# Nanobody mutations against a response regulatory domain-containing protein

Target sequence: MDHVDHVMIVDDDREIRALAGNFLKKNGLAVTLAADGRQMRSLLESLSVDLIVLDIMMPGDDGLVLCRELRSGKPRRIPLLLLTARSDDMDRVIGLEMGADDYLVKPFSVIELLARLQALVRREPAGTTRLS

Starting nanobody, numbered sequentially along the chain: QVQLVETGGGLVQAGGSLRLSCVASGGTFSIDAMGWFRQAPGKERDFVAGIIWSSGKTYYQDSVKGRFTISRDNAKNTVYLQMNSLKPEDTAVYYCKAIVTYLSDPPKIARVWGRGTLVTVSS

Predicted starting complex, target first:
Amino acid sequence: MDHVDHVMIVDDDREIRALAGNFLKKNGLAVTLAADGRQMRSLLESLSVDLIVLDIMMPGDDGLVLCRELRSGKPRRIPLLLLTARSDDMDRVIGLEMGADDYLVKPFSVIELLARLQALVRREPAGTTRLS
Amino acid sequence: QVQLVETGGGLVQAGGSLRLSCVASGGTFSIDAMGWFRQAPGKERDFVAGIIWSSGKTYYQDSVKGRFTISRDNAKNTVYLQMNSLKPEDTAVYYCKAIVTYLSDPPKIARVWGRGTLVTVSS
Repeated sequence: MDHVDHVMIVDDDREIRALAGNFLKKNGLAVTLAADGRQMRSLLESLSVDLIVLDIMMPGDDGLVLCRELRSGKPRRIPLLLLTARSDDMDRVIGLEMGADDYLVKPFSVIELLARLQALVRREPAGTTRLS
Repeated sequence: QVQLVETGGGLVQAGGSLRLSCVASGGTFSIDAMGWFRQAPGKERDFVAGIIWSSGKTYYQDSVKGRFTISRDNAKNTVYLQMNSLKPEDTAVYYCKAIVTYLSDPPKIARVWGRGTLVTVSS
């Protein structure tokens, strides 16, 4: 049975969710969309996802709070890619220090988004080699 | 609630220096990061420099690298921006920003902005 990598996109912008979601689906990924942190939390209770794309500049739901939640207390760390605004380099840096795996600045190419997600999926554990 | 107070802005001739300070106070919190942003007339607020509180790791906008230095005093909850070799294009309102964690149960992260301090660099 073939495994299809499942990406959750968390972003309050409907156009970003639709465009990125449709492009990723066309490129062999399963996609779940969340418009805010409440939806993200609810969906993660019932779904298993392989990657999360998280906008850290959402109104009402602080993306850094969600980033910290995703990095605390879970038995499995889901690879996390942050979407950031160009003018907010401080949020990007603190998000990476909190344990996000990569970032992408808005506006972004969906081709670049896919490439970064594919790199996160293929990532090997640090320091692991062919010795067993 | 945490408040940020900037000091050190003013008028300076091109090539001169200024040192900005920003103190975080009010309540029980830990600082995750502090930094400086600036907004020139008619432009968006842009990142200038930031410092990660625990590690001391620093980040700079390319146009200020080598001229500006960010530093911190952990005991005073204070971040500094030393601005050297100032140019007229550095003229802006400079804002302090902090990312803090309130020591509550559960802990809460907040983004806090100062009121800003005007820096004017004349030719």

None of these binders was made or tested; all structures and binding effects are predictions.

## p.Ala33Phe+p.Tyr59Ile

Q: How would you characterise the predicted binding outcome of p.Ala33Phe+p.Tyr59Ile?

A: Greatly impaired binding, so the starting design remains the incumbent, the best so far. The nanobody's Ala33 (CDR1) packs against target Met90, and its Tyr59 (CDR2) against target Val93. The variant has no reliable pose, and neither mutation can be singled out.

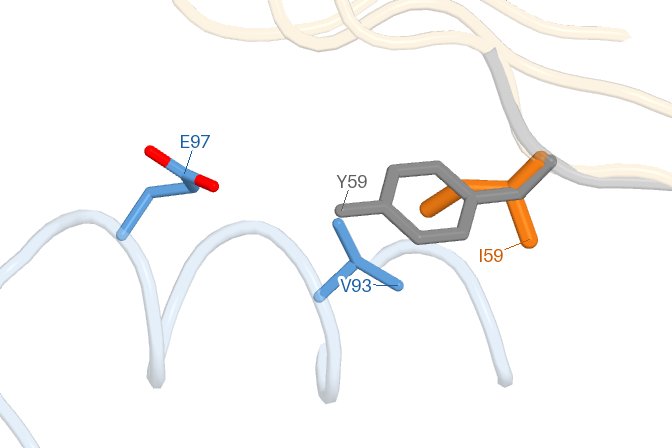
p.Tyr59Ile, overlaid on the incumbent's pose near Val93 and Glu97, with the old side chain gray, the new one orange and target residues blue. Each close-up shows one of several predicted models, with close polar atoms joined by dashes; the text follows the consensus of the predictions, so the two can differ.

## p.Thr101Glu+p.Arg111Gly

Q: Could you tell me whether p.Thr101Glu+p.Arg111Gly is expected to improve or spoil binding?

A: It is expected to spoil it badly, and is dropped. In CDR3, Thr101 hydrogen-bonds to target Arg68, while Arg111 bonds to the target's Ile56 backbone and forms salt bridges with Asp62 and Asp91. No credible complex emerges, plausibly because glycine leaves those acids unpaired.

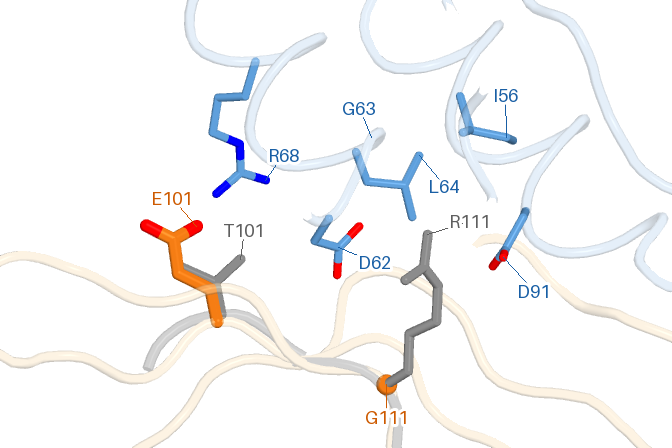
p.Arg111Gly and p.Thr101Glu, overlaid on the incumbent's pose near target Asp62, Arg68 and Asp91.

## p.Asp32Asn+p.Gly35Lys

Q: Is p.Asp32Asn+p.Gly35Lys predicted to strengthen or weaken binding?

A: Predicted to weaken it sharply; the incumbent stays. In CDR1, Asp32 pairs with target Arg68, and Gly35 grazes target Met90. Asparagine removes a charge, and lysine may not fit where glycine sits, but the uncertain pose cannot separate these effects.

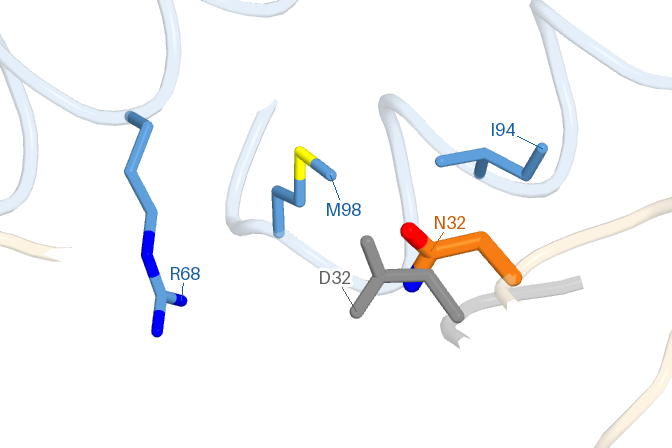
p.Asp32Asn beside target Arg68, Ile94 and Met98.

## p.Gly35Ile+p.Ile52Val+p.Lys97Glu

Q: Would p.Gly35Ile+p.Ile52Val+p.Lys97Glu be expected to disrupt binding?

A: Yes, severely, and it is discarded without a dependable pose. The nanobody's Ile52 (CDR2) rests on target Val93 and Glu97, and its Lys97 (CDR3) pairs with target Asp88 and Asp91. Glutamate could repel those acids, though added bulk at position 35 is also suspect.

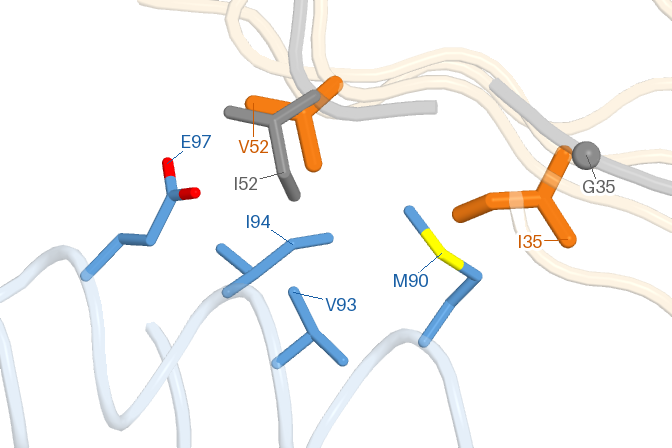
p.Ile52Val and p.Gly35Ile with target Met90, Val93, Ile94 and Glu97.

## p.Ile52Val+p.Ile109Val+p.Arg111Glu

Q: Is p.Ile52Val+p.Ile109Val+p.Arg111Glu best classified as affinity-enhancing, affinity-reducing or neutral?

A: Strongly affinity-reducing in prediction, so the incumbent stands. Ile109 (CDR3) covers target Leu64, Val65 and Arg68. The valines offer less packing surface, and Glu111 would face target Asp62 and Asp91 with like charge. Without a trustworthy pose, these explanations remain inferences.

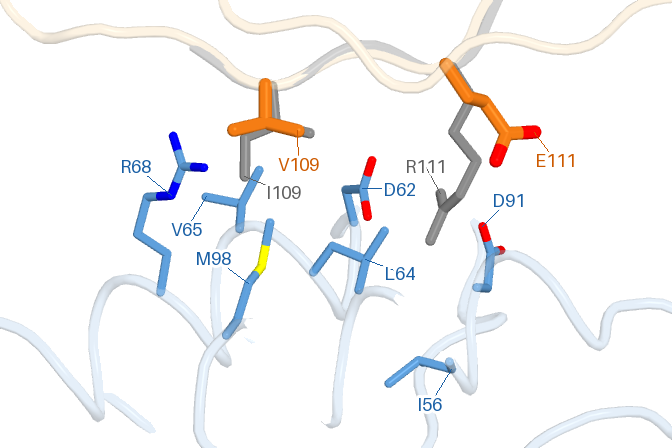
p.Ile109Val and p.Arg111Glu, overlaid on the incumbent's pose near target Asp62, Leu64, Val65 and Asp91.

## p.Ala33Val+p.Lys57Leu+p.Arg111Tyr

Q: How would you characterise the predicted outcome of p.Ala33Val+p.Lys57Leu+p.Arg111Tyr?

A: Greatly impaired binding, with no convincing pose; nothing is kept. Lys57 (CDR2) only brushes target Glu97, whereas Arg111 makes salt bridges that tyrosine cannot. Every variant replacing that arginine has fared badly, though always alongside other mutations.

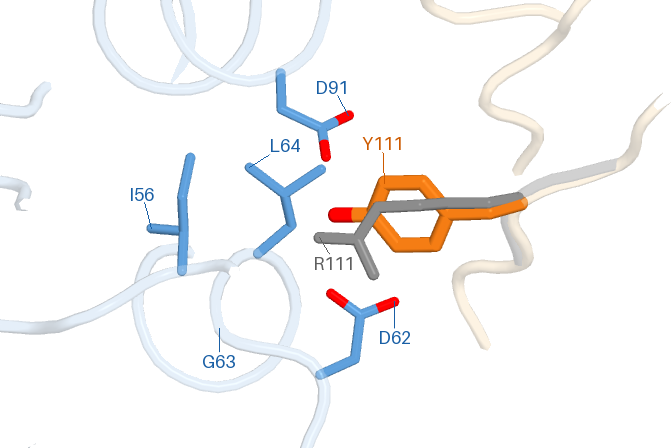
p.Arg111Tyr, overlaid on the incumbent's pose near target Ile56, Asp62 and Asp91.

## p.Ala33Met+p.Lys108Arg

Q: Could you tell me whether p.Ala33Met+p.Lys108Arg is expected to improve or spoil binding?

A: It is expected to improve it, and becomes the incumbent. Alanine reaches only target Met90, but flexible, nonpolar Met33 also reaches Val93 and Ile94. CDR3 position 108 makes no lasting contact with either side chain, so methionine is the likelier contributor.

Nearby, framework Phe47 gains target Met90, and Tyr59 hydrogen-bonds to target Glu97. The nanobody's Ile52 loses target Val93, and its Lys97 loses the bridge to target Asp91.

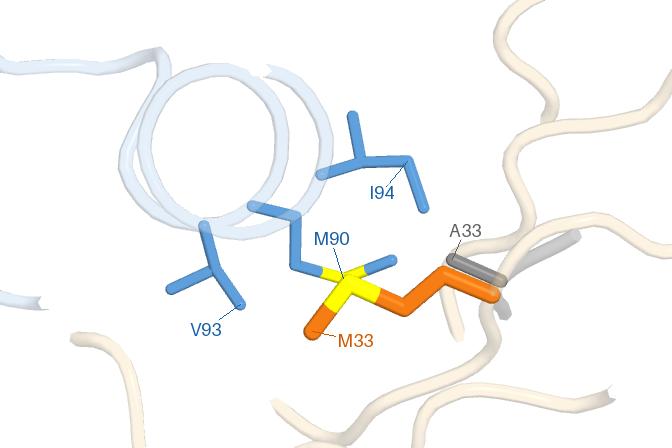
p.Ala33Met with target Met90, Val93 and Ile94.

## p.Ile109Lys

Q: Is p.Ile109Lys predicted to strengthen or weaken binding?

A: Predicted to weaken it, so isoleucine stays. Lysine keeps contact with target Leu64 but loses Val65 and brings positive charge close to Arg68. That arginine's salt bridge with nanobody Asp32 also disappears. This spot appears to prefer an uncharged, hydrophobic side chain.

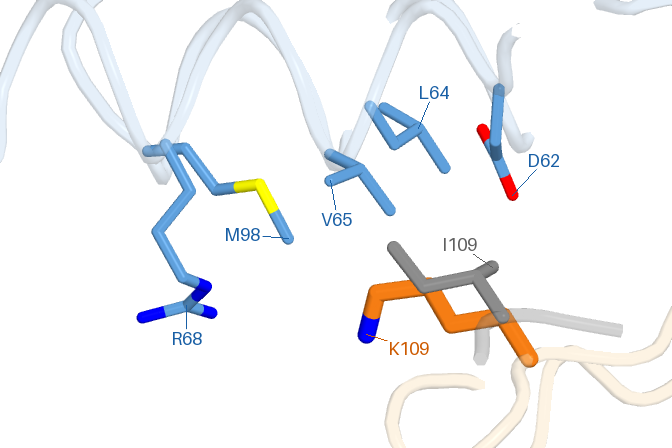
p.Ile109Lys with target Leu64, Val65 and Arg68.

## p.Lys97Tyr+p.Ile99Ser+p.Thr101Glu

Q: Would p.Lys97Tyr+p.Ile99Ser+p.Thr101Glu be expected to disrupt binding?

A: Yes, severely; the incumbent holds. In CDR3, Lys97 lies against target Met90, Ile99 against Met90, Asp91 and Ile94, and Thr101 bonds to Arg68. Small, polar serine probably sacrifices central packing, but no reliable pose emerges to apportion blame.

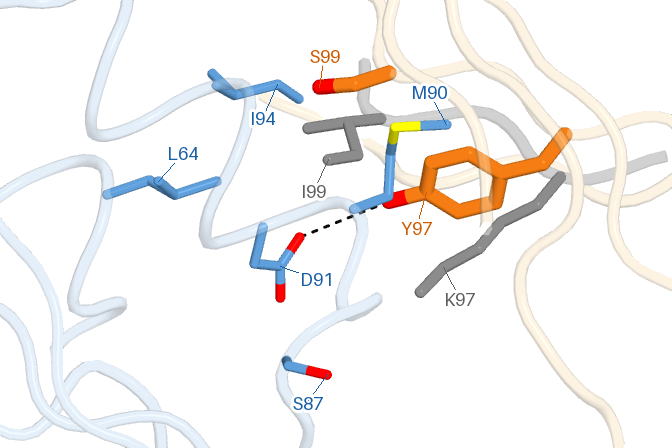
p.Lys97Tyr and p.Ile99Ser with target Met90, Asp91 and Ile94.

## p.Gly35Arg+p.Lys57Gln

Q: Is p.Gly35Arg+p.Lys57Gln best classified as affinity-enhancing, affinity-reducing or neutral?

A: Strongly affinity-reducing in prediction, and not retained. The incumbent's Lys57 now forms a salt bridge with target Glu97, which glutamine cannot, and Arg35 may crowd the space beside target Met90. Either could explain the lack of a settled pose.

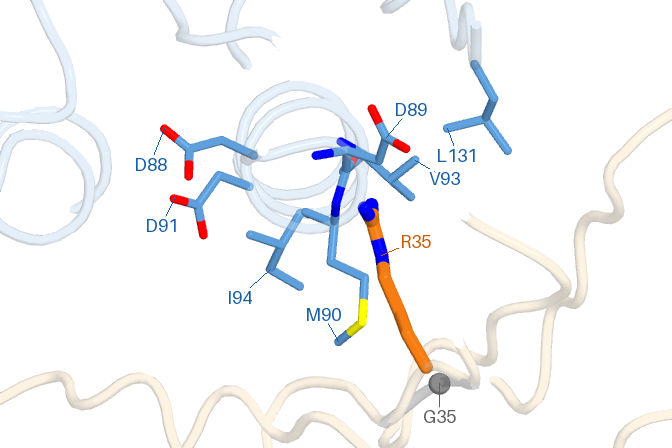
p.Gly35Arg, overlaid on the incumbent's pose near target Asp88, Asp89, Met90 and Asp91.

## p.Leu103Pro+p.Pro107Arg+p.Ile109Leu

Q: How would you characterise the predicted outcome of p.Leu103Pro+p.Pro107Arg+p.Ile109Leu?

A: Improved binding, and all these CDR3 mutations carry forward. Where Pro107 has no stable contact, Arg107 forms a salt bridge with target Asp61 and a backbone-to-backbone hydrogen bond with Asp62, despite nearing the like-charged Arg41. Leu109 keeps target Leu64 and Val65 and adds Asp62, while Arg111 gains target Met57. Position 103 has no persistent contact before or after. A closer fit to this acidic target loop may explain the gain, though no mutation is isolated.

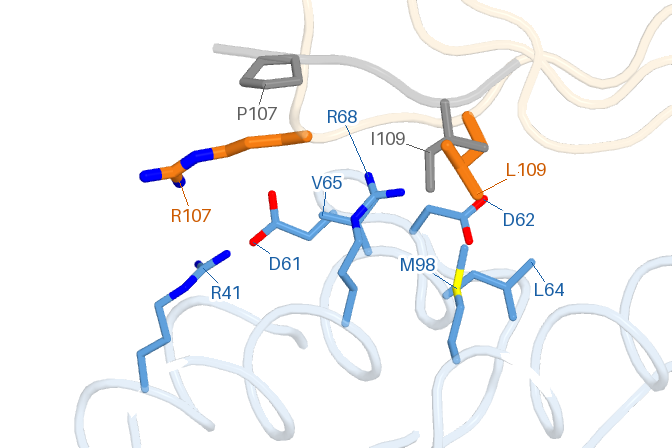
p.Ile109Leu and p.Pro107Arg with target Arg41, Asp61, Asp62, Leu64 and Val65.

## p.Gly35Ser+p.Lys97Arg

Q: Could you tell me whether p.Gly35Ser+p.Lys97Arg is expected to improve or spoil binding?

A: It is expected to spoil it badly, leaving the incumbent in place. Nanobody Lys97 pairs with target Asp88 and, like Gly35, lies beside target Met90. Arginine preserves the charge, but both mutations add bulk. With no dependable pose, crowding is only a guess.

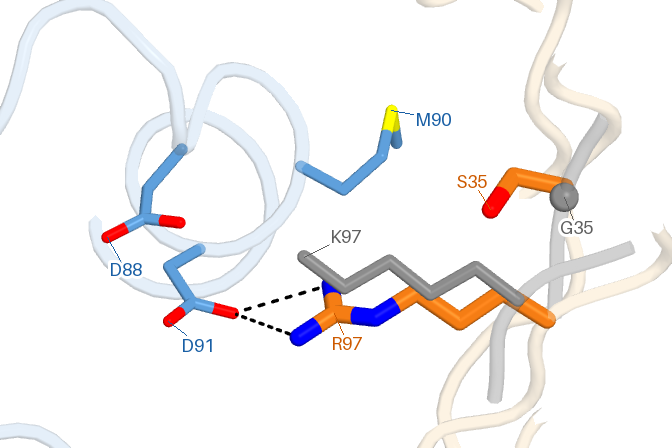
p.Lys97Arg and p.Gly35Ser with target Asp88, Met90 and Asp91.

## p.Tyr59Thr

Q: Is p.Tyr59Thr predicted to strengthen or weaken binding?

A: Neither; predicted binding stays about the same, and tyrosine is kept. The shorter threonine still touches target Val93 but loses the hydrogen bond to Glu97, suggesting that this bond contributes little.

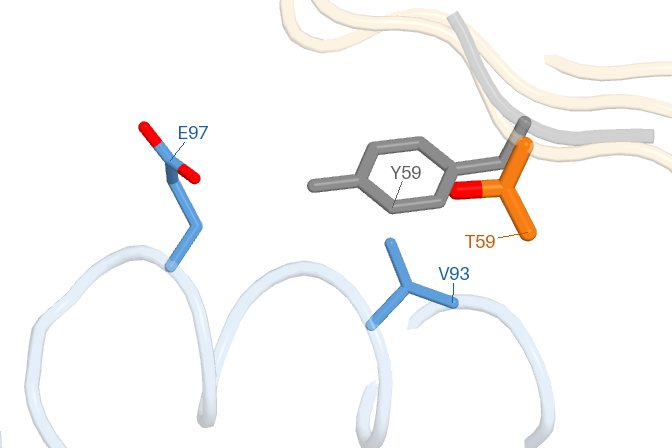
p.Tyr59Thr with target Val93 and Glu97.

## p.Arg108Leu

Q: Would p.Arg108Leu be expected to disrupt binding?

A: No, predicted binding looks undisturbed, and the incumbent remains. Arg108 now hydrogen-bonds to the backbone of target Gly60, whereas leucine finds no lasting partner. Nanobody Arg107 trades target Asp61 and Asp62 for Val65, and the backbone of nanobody Pro106 bonds to target Arg68. The new contacts may offset the losses.

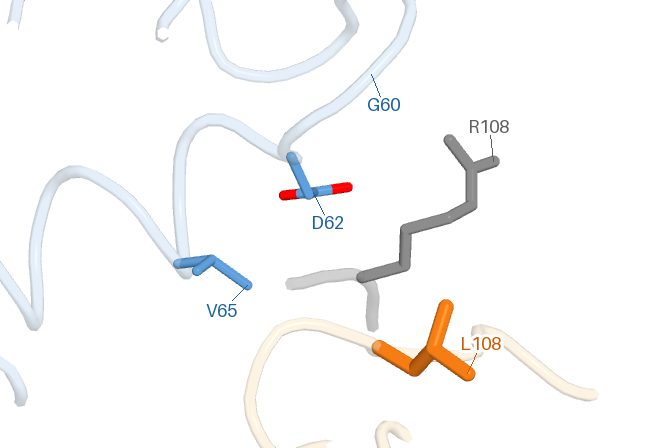
p.Arg108Leu with target Gly60, Asp62 and Val65.

## p.Asp32Trp

Q: Is p.Asp32Trp best classified as affinity-enhancing, affinity-reducing or neutral?

A: Affinity-enhancing in prediction, making it the new incumbent. The salt bridge to target Arg68 gives way to an indole ring lying against Leu64, Val65, Arg68, Ile94 and Met98. Nanobody Ile99 also regains contact with target Ile94. Covering this largely hydrophobic surface between helices appears to be worth more than the charge pair.

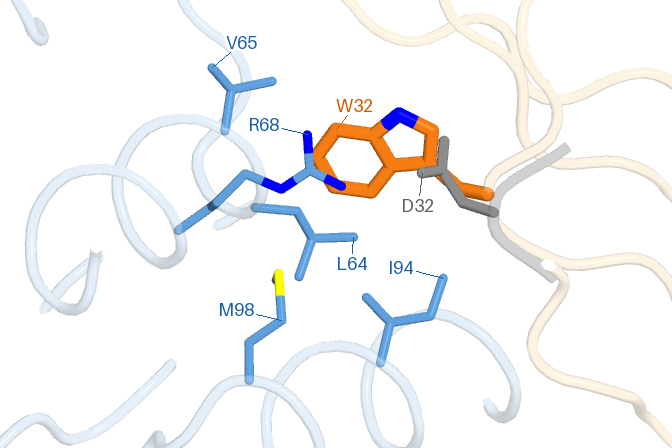
p.Asp32Trp with target Leu64, Val65, Arg68, Ile94 and Met98.

## p.Gly35Ser

Q: How would you characterise the predicted outcome of p.Gly35Ser alone?

A: Greatly impaired binding, so glycine stays. Serine presses on target Met90, which glycine only grazes, while nanobody Phe47 loses target Asp89, Ile99 loses Ile94, and Arg111 loses Met57. Even a small side chain seems to shift the fit. This mutation could suffice to explain the earlier result with p.Lys97Arg, and every variant replacing Gly35 has fared badly.

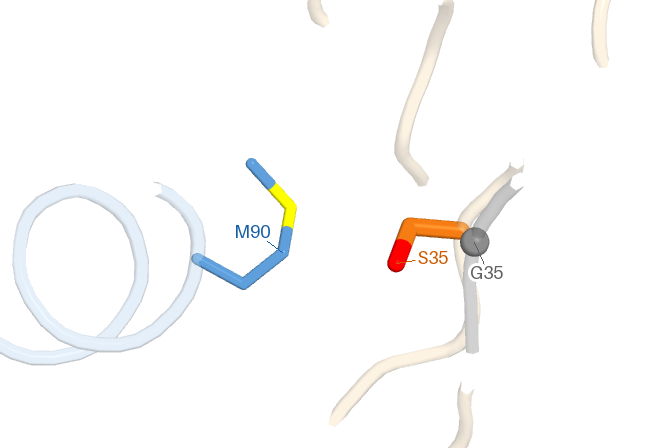
p.Gly35Ser beside target Met90.

## What this target wants from a binder

The best design carries p.Asp32Trp+p.Ala33Met+p.Leu103Pro+p.Pro107Arg+p.Lys108Arg+p.Ile109Leu. It is predicted to bind far better than the starting design, with a confidently modelled interface.

Final sequence: QVQLVETGGGLVQAGGSLRLSCVASGGTFSIWMMGWFRQAPGKERDFVAGIIWSSGKTYYQDSVKGRFTISRDNAKNTVYLQMNSLKPEDTAVYYCKAIVTYPSDPRRLARVWGRGTLVTVSS

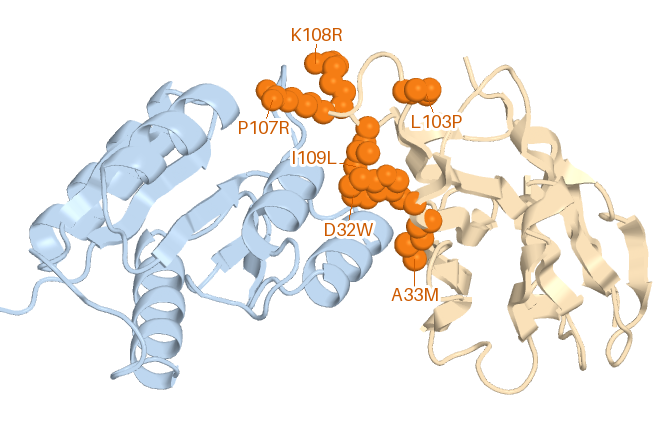
The final complex, with the target pale blue, the nanobody pale orange and side chains that differ from the start as orange spheres.

The predictions favor hydrophobic coverage of the target's helices. The nanobody's Trp32 and Leu109 cover target Leu64 and Val65, with the tryptophan extending to Ile94 and Met98. Its Met33, Phe37, Phe47, Lys97 and Ile99 surround target Met90, where Gly35 appears to leave necessary room.

They also favor positive side chains facing the target's acids: nanobody Arg111 at Asp62 and Asp91, Arg107 near Asp61, and Lys57 at Glu97. None of these is changed in isolation, so their individual worth is less certain. Nanobody positions 59 and 108 tolerate threonine and leucine, respectively.

The predictions argue against any side chain at nanobody position 35, positive charge at 109 beside target Arg68 and, more tentatively, replacing Arg111 or Lys97.